# Side-chain substitutions in a minibinder against Csm2

The target is the CRISPR system Cms protein Csm2 from Methanococcaceae: MNWKTHPNIKFKGGDNFMNDNKYKNQENKNQGNNQNQKENKAMDDYINKILNLNSENVGVLIKKADLLAKRIGDRKENNGKKYGISSSKLRDFYDYVVRIKESETGNWYLKLMLLKPKIVYHVNKEKNKDKREALRIFNSEMNKILAKIDKNNPKHFENFLIFFEAVVAYHKGYTKSK

The starting design is a 68-residue minibinder: MSRFVREGRRIARRLIALRRSSDSGSPEARREIFELFAALQKLHERDPAVGRVLLAVLRSLRRYPRSS

A model of the two together, with the target as the first chain:
Amino acid sequence: MNWKTHPNIKFKGGDNFMNDNKYKNQENKNQGNNQNQKENKAMDDYINKILNLNSENVGVLIKKADLLAKRIGDRKENNGKKYGISSSKLRDFYDYVVRIKESETGNWYLKLMLLKPKIVYHVNKEKNKDKREALRIFNSEMNKILAKIDKNNPKHFENFLIFFEAVVAYHKGYTKSK
Amino acid sequence: MSRFVREGRRIARRLIALRRSSDSGSPEARREIFELFAALQKLHERDPAVGRVLLAVLRSLRRYPRSS
Repeated sequence: MNWKTHPNIKFKGGDNFMNDNKYKNQENKNQGNNQNQKENKAMDDYINKILNLNSENVGVLIKKADLLAKRIGDRKENNGKKYGISSSKLRDFYDYVVRIKESETGNWYLKLMLLKPKIVYHVNKEKNKDKREALRIFNSEMNKILAKIDKNNPKHFENFLIFFEAVVAYHKGYTKSK
Repeated sequence: MSRFVREGRRIARRLIALRRSSDSGSPEARREIFELFAALQKLHERDPAVGRVLLAVLRSLRRYPRSS
């Protein structure tokens, strides 16, 4: 255990999901007044549209999947290239979720929530800073959606899978090979 | 049926055919799938009725059936 080597001592010991004001301030904390509230409502709205998918809101799912795939794929900045999450790594996460569906057990929610620590493990393990940044973005965005999944509504799980598959499909367009 | 929906259905059929092909994982197939999704998205922006086609494609592209 080597949390002393970087600032995530706060990450490990500070209940990062509960008491990280800086992380929450990006999305849910009162910073910047009315615009913070407006942004939070817009974010909640699109997640509900993804999870309650229908023909009228499907464009939101597609747009958000494309946007996330672009953010976690290979990026071009200042004539340099920042490598994102590899296609194989992203597919590993996707395959984990697909196997939950294949098992057809009654505990899909518990197994799905275990995706959270699985992503965090790979964030902490990743030594390349550009790939680690992409993994952090993926972690953040997936957690927002996972937090809204209702354990009593299997349609949320089905629609999350549709979203995740769209992310994988778009990601291939933003990642060279592999 | 609008011309946008007709074009959307044509794109959807190509997308499904590419997914079912033996080389669906190739760089060429992956690029074409990406472009076909982008084209469907643009049609949907012009005509909300394309949403039915887009949803049907997304559900058809799922690897596993719904449990219920």

The site is mainly helical. At the start, binder helix 2 lies against target I62, Y170, K172 and G173, while helix 3 runs from the target's L53–S55 loop past V58 and I162 to E158. All structures and binding outcomes here come from computation, not measurement. Each variant is built on the best design so far, the incumbent, and substitutions always refer to the binder.

## The faces of helices 2 and 3

The L55W, S67E variant is scored against the starting design, and its predicted binding is far worse. Binder L55, in helix 3, rests on target L53, N54, S55 and V58, whereas loop residue S67 has no stable partner. The variant cannot be placed reliably, so crowding by tryptophan is only a possibility.

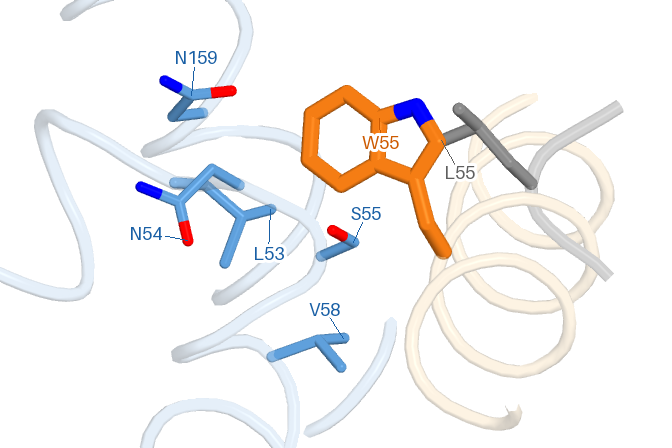
L55W beside target L53, N54, S55 and V58, with the old side chain gray, the new one orange and target residues blue. Only one of the repeated predictions is pictured each time, with dashes for its possible hydrogen bonds; the text goes by what most predictions agree on, which may be fewer bonds.

By the model's reckoning, the F37V, P65Q variant binds about as well as the incumbent. In helix 2, valine only grazes target I62 and Y170, where phenylalanine leaned on I62. In helix 3, glutamine adds a hydrogen bond to target E165. Gain and loss may cancel, and neither substitution is kept.

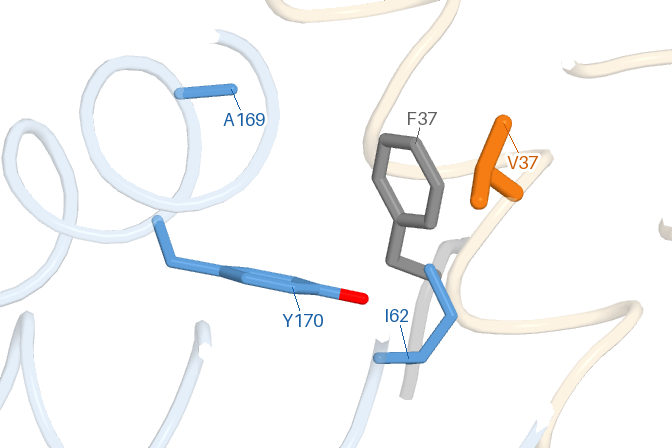
F37V with target I62, A169 and Y170.

With F34M and F37L, there is reason to expect binding to be about unchanged. Methionine keeps the contacts with target Y170 and G173 and adds Y174, while leucine trades target I62 for Y170. This face of helix 2 seems to accept nonaromatic hydrophobes, but the incumbent stays.

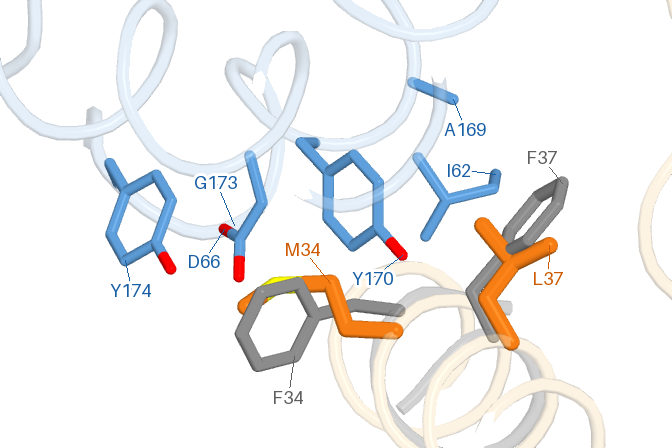
F34M and F37L with target I62, Y170, G173 and Y174.

## Helix 3 and the target's S55 loop

If G25D and L55I are made, predicted binding rises sharply, and this variant becomes the incumbent. Loop residue D25 just reaches target K172, an opposite charge. Isoleucine keeps target L53, N54 and V58 but leaves S55. The binder repositions, and its H44, P48 and R52 gain hydrogen bonds to target S55, each involving backbone. The branched side chain may allow this seating, although neither substitution is tested alone.

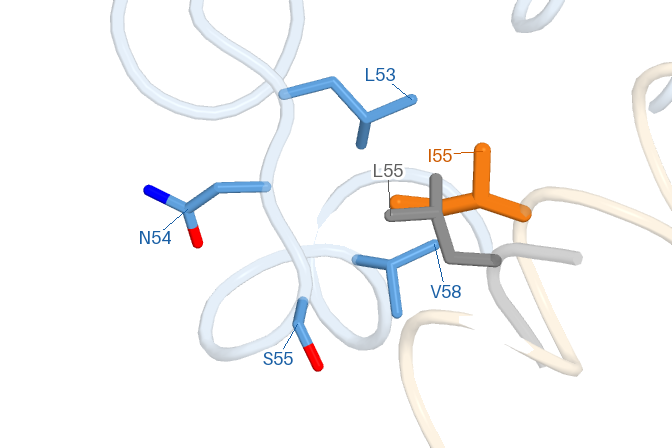
L55I with target L53, N54, S55 and V58.

What is modeled next is L61I with R62I, and the pair appears to impair binding severely. Binder position 61 goes from grazing target E165 to resting on it. At position 62, isoleucine touches target L161, I162 and E165 but gives up arginine's salt bridge to E158. The binder moves, and its P48 and R52 lose their bonds to target S55. The added nonpolar contact seems a poor exchange beside acidic residues.

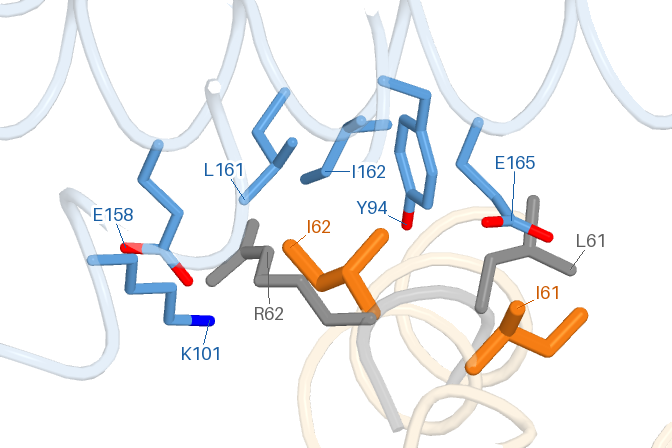
R62I and L61I with target E158, L161, I162 and E165, the old binder laid onto the new pose.

The G51T, L61Y variant is scored against the incumbent, and its computed binding is far worse. Binder G51 skims target S55 and V58, and binder L61 skims E165. Both replacements add bulk to helix 3, perhaps more than fits, but no trustworthy complex emerges to show this.

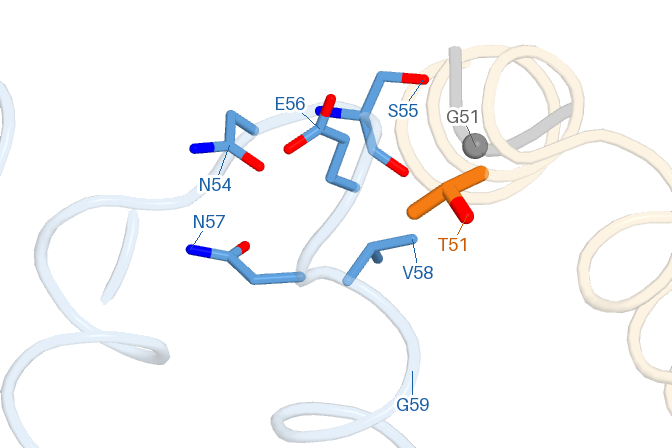
G51T near target S55 and V58, the variant laid onto the earlier design's pose.

By the model's reckoning, the P48Q, L58F variant is a much weaker binder than the incumbent. Glutamine retains the backbone bond to target S55 and adds contact with E56. Phenylalanine extends leucine's contacts with target I62 and I162 to E165 and A166. However, binder F34, F37 and L54 lose target Y170, I62 and V58, respectively, suggesting that the ring pushes its neighbors away.

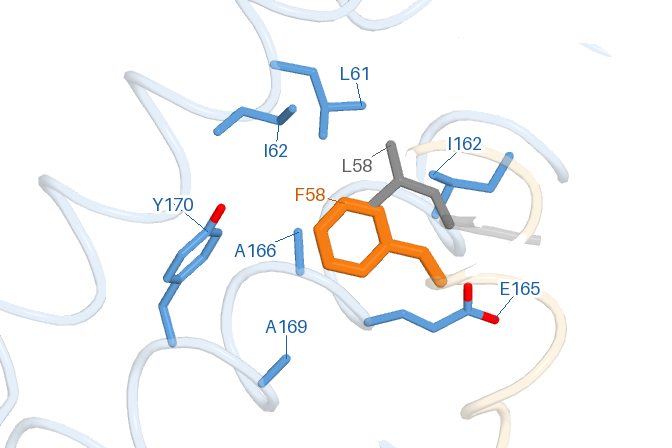
L58F with target I62, I162, E165 and A166.

## The surface from Y94 to Y174

With R19F and P65L, there is reason to expect stronger binding, and both are carried forward. In helix 1, arginine's salt bridge to target E165 gives way to a ring lying on A169 and K172. Where proline merely brushed target R91, leucine forms a backbone hydrogen bond to it and settles against Y94, E165 and V168. Both substitutions plausibly bury nonpolar surface, including the carbon chains of charged residues.

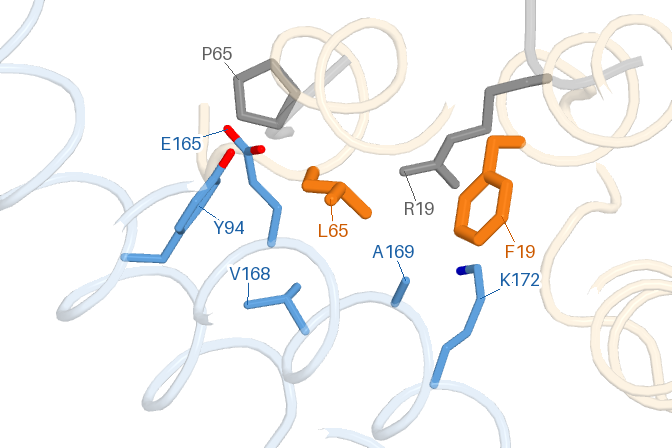
P65L and R19F with target Y94, E165, V168, A169 and K172.

If Q41A and L65P are made, predicted binding falls steeply. Alanine, in helix 2, loses glutamine's contact with target I62. Proline loses all of leucine's contacts, and binder R66 loses a salt bridge to target D95. This supports a role for L65, though Q41A may share the cost.

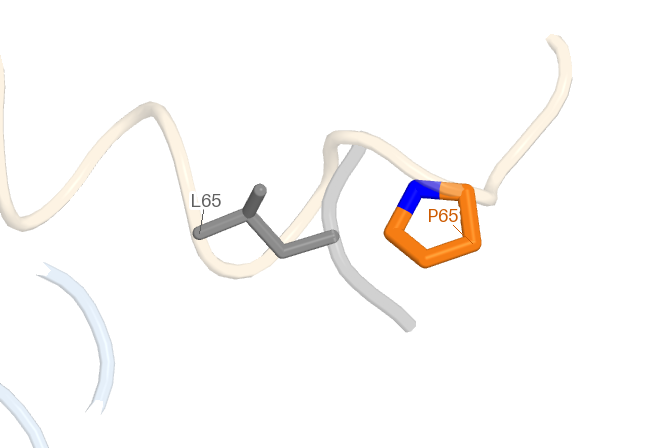
L65P, the old binder laid onto the new pose, with no target residue near enough to be drawn.

Modeled together, F34Y and P48N appear to leave binding about unaffected, and neither is kept. Tyrosine retains target Y170 but not G173 or Y174. Asparagine preserves the backbone bond to target S55 and touches E56, just as glutamine did. That resemblance points toward L58F as the cause of the earlier decline.

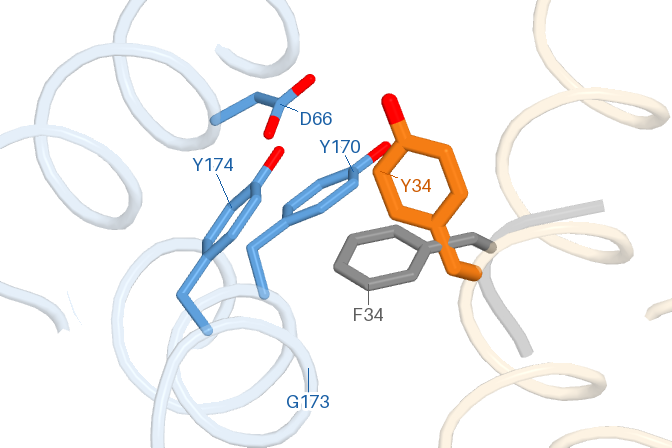
F34Y with target Y170, G173 and Y174.

The L54F, R66M variant is scored against the incumbent, and its predicted binding is roughly equivalent. Position 54, in helix 3, exchanges target V58 for I62. In the terminal loop, methionine keeps contact with target Y94 and V98 and forfeits salt bridges to D95 and E102, but escapes the like charge of R99. Binder S67 gains hydrogen bonds to target D95, perhaps compensating. The incumbent stays.

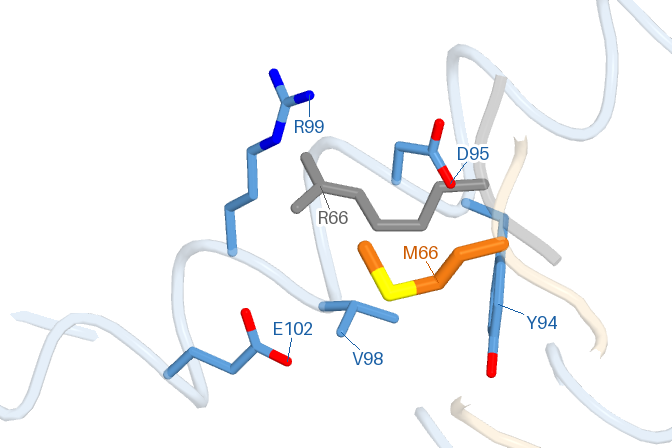
R66M with target Y94, D95, V98, R99 and E102.

By the model's reckoning, the D25G, L65A variant binds far more weakly than the incumbent. Glycine removes the salt bridge that D25 now makes with target K172, and binder F19 and I33 also lose that lysine. Alanine only grazes target R91 and Y94 and seems too short to reach V168. Two regions suffer at once, so their shares cannot be separated.

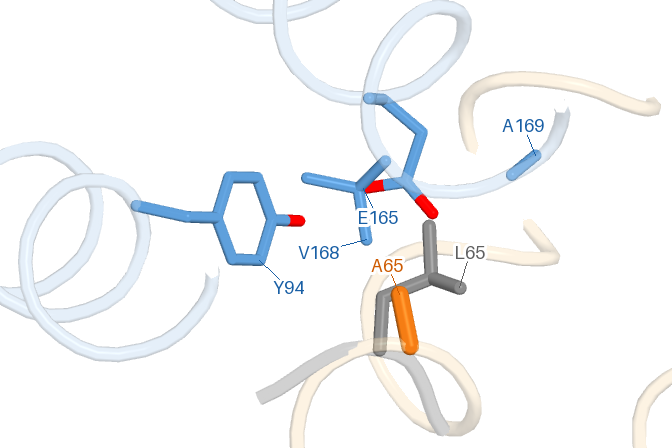
L65A with target Y94, E165 and V168.

With A12G and F34L, there is reason to expect stronger binding, and this variant becomes the incumbent. Position 12, in helix 1, has no lasting target contact before or after. Leucine meets target Y170, G173 and Y174, as phenylalanine did. Binder R30 and R62 gain contact with target K172 and K101, respectively, but the contacts do not clearly explain the improvement.

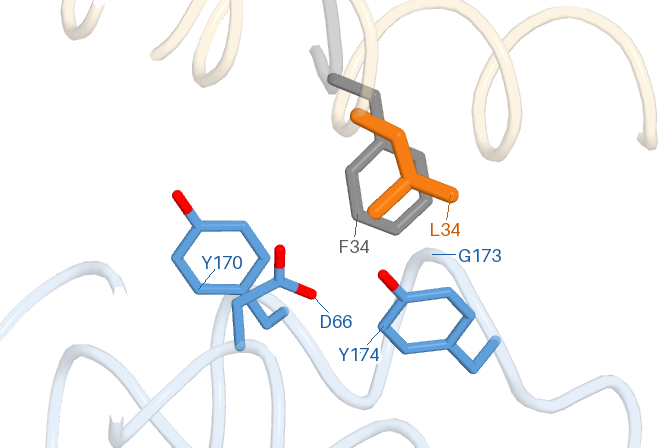
F34L with target Y170, G173 and Y174.

## Along helix 3 to the terminal loop

If I55S and L65K are made, predicted binding drops sharply. Binder I55 covers target L53 and V58, and L65 covers Y94, E165 and V168. The variant has no dependable placement, plausibly because a small polar residue and a charged one suit these largely nonpolar patches poorly.

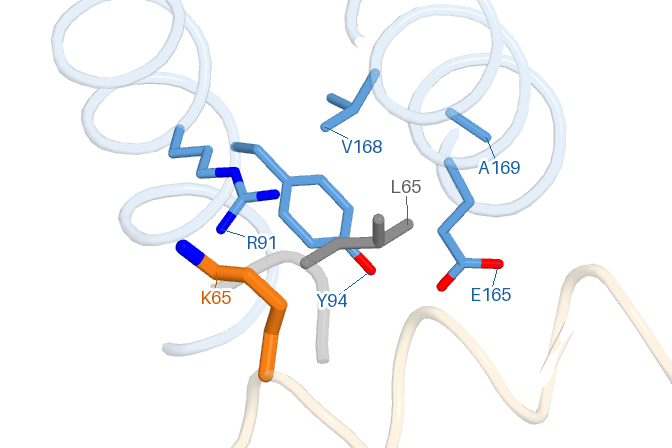
L65K near target Y94, E165 and V168, the variant laid onto the earlier design's pose.

What is modeled in this case is R52K with L58K, which appears to impair binding greatly. Binder R52 bonds to target S55 through its backbone, as lysine could also do. Binder L58 lies against target I162 and A166, where burying a charge should be costly. L58K is therefore the likelier cause, though the predicted complex is too uncertain to confirm it.

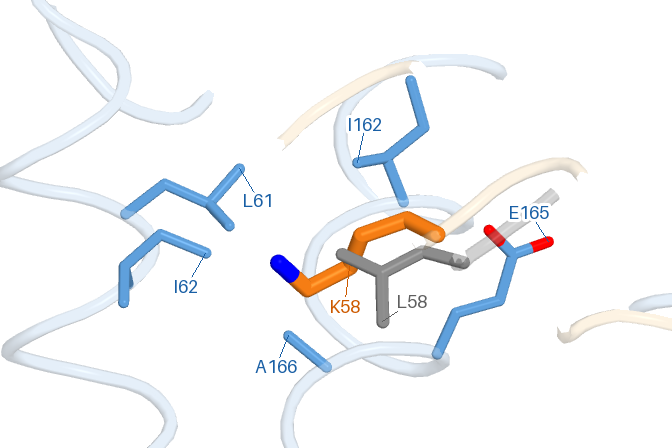
L58K with target I62, I162 and A166.

The R62W, R66K variant is scored against the incumbent, and its computed binding is worse. Tryptophan keeps contact with target V98 and E165 but cannot make arginine's salt bridges to E158 and E165. Binder R59 also loses target E158. Lysine retains the bridge to target E102, loses the one to D95 and gains a backbone bond to R91. Since R66M was tolerated, albeit alongside L54F, position 62 is the more probable source of the decline.

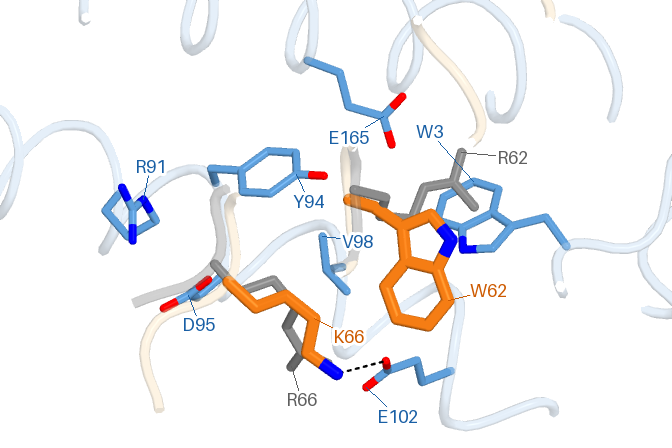
R62W and R66K with target R91, D95, V98, E102 and E165.

## What the target asks of a binder

The best design overall carries A12G, R19F, G25D, F34L, L55I and P65L: MSRFVREGRRIGRRLIALFRSSDSDSPEARREILELFAALQKLHERDPAVGRVLIAVLRSLRRYLRSS

It is predicted to bind far better than the starting design, and its modeled interface is a confident one.

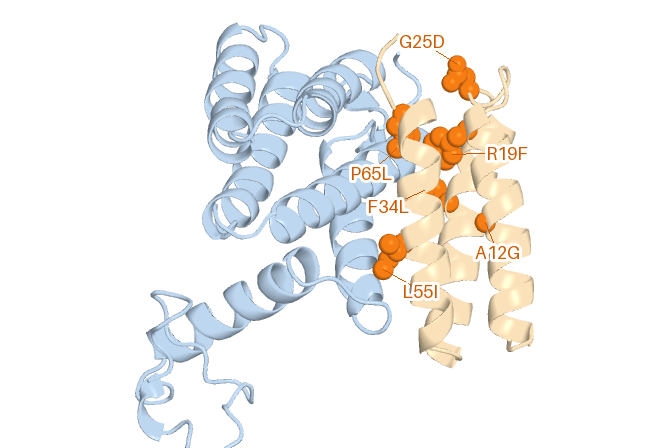
The whole final complex, with the target pale blue, the binder pale orange and side chains that differ from the start as orange spheres.

Because the substitutions came in pairs, preferences at single positions remain inferences. The predictions favor mid-sized aliphatic residues along binder helix 3: I55 on target L53 and V58, L58 on I162 and A166, and L65 on Y94, E165 and V168. They also favor binder R62 beside target E158 and E165, and a seating that lets binder H44, P48 and R52 hydrogen-bond to target S55.

Around target K172, the favored arrangement combines nonpolar cover from binder F19 with a negative charge from D25. Binder position 34 accepts several hydrophobic side chains against target Y170, with leucine in the best design, and positions 37, 48, 54 and 66 also appear tolerant.

The predictions argue against tryptophan or serine at binder position 55, a ring or a charge at 58, and uncharged replacements for R62. They likewise disfavor proline, alanine or lysine in place of L65 and, more tentatively, added bulk at 51 or changes at 61.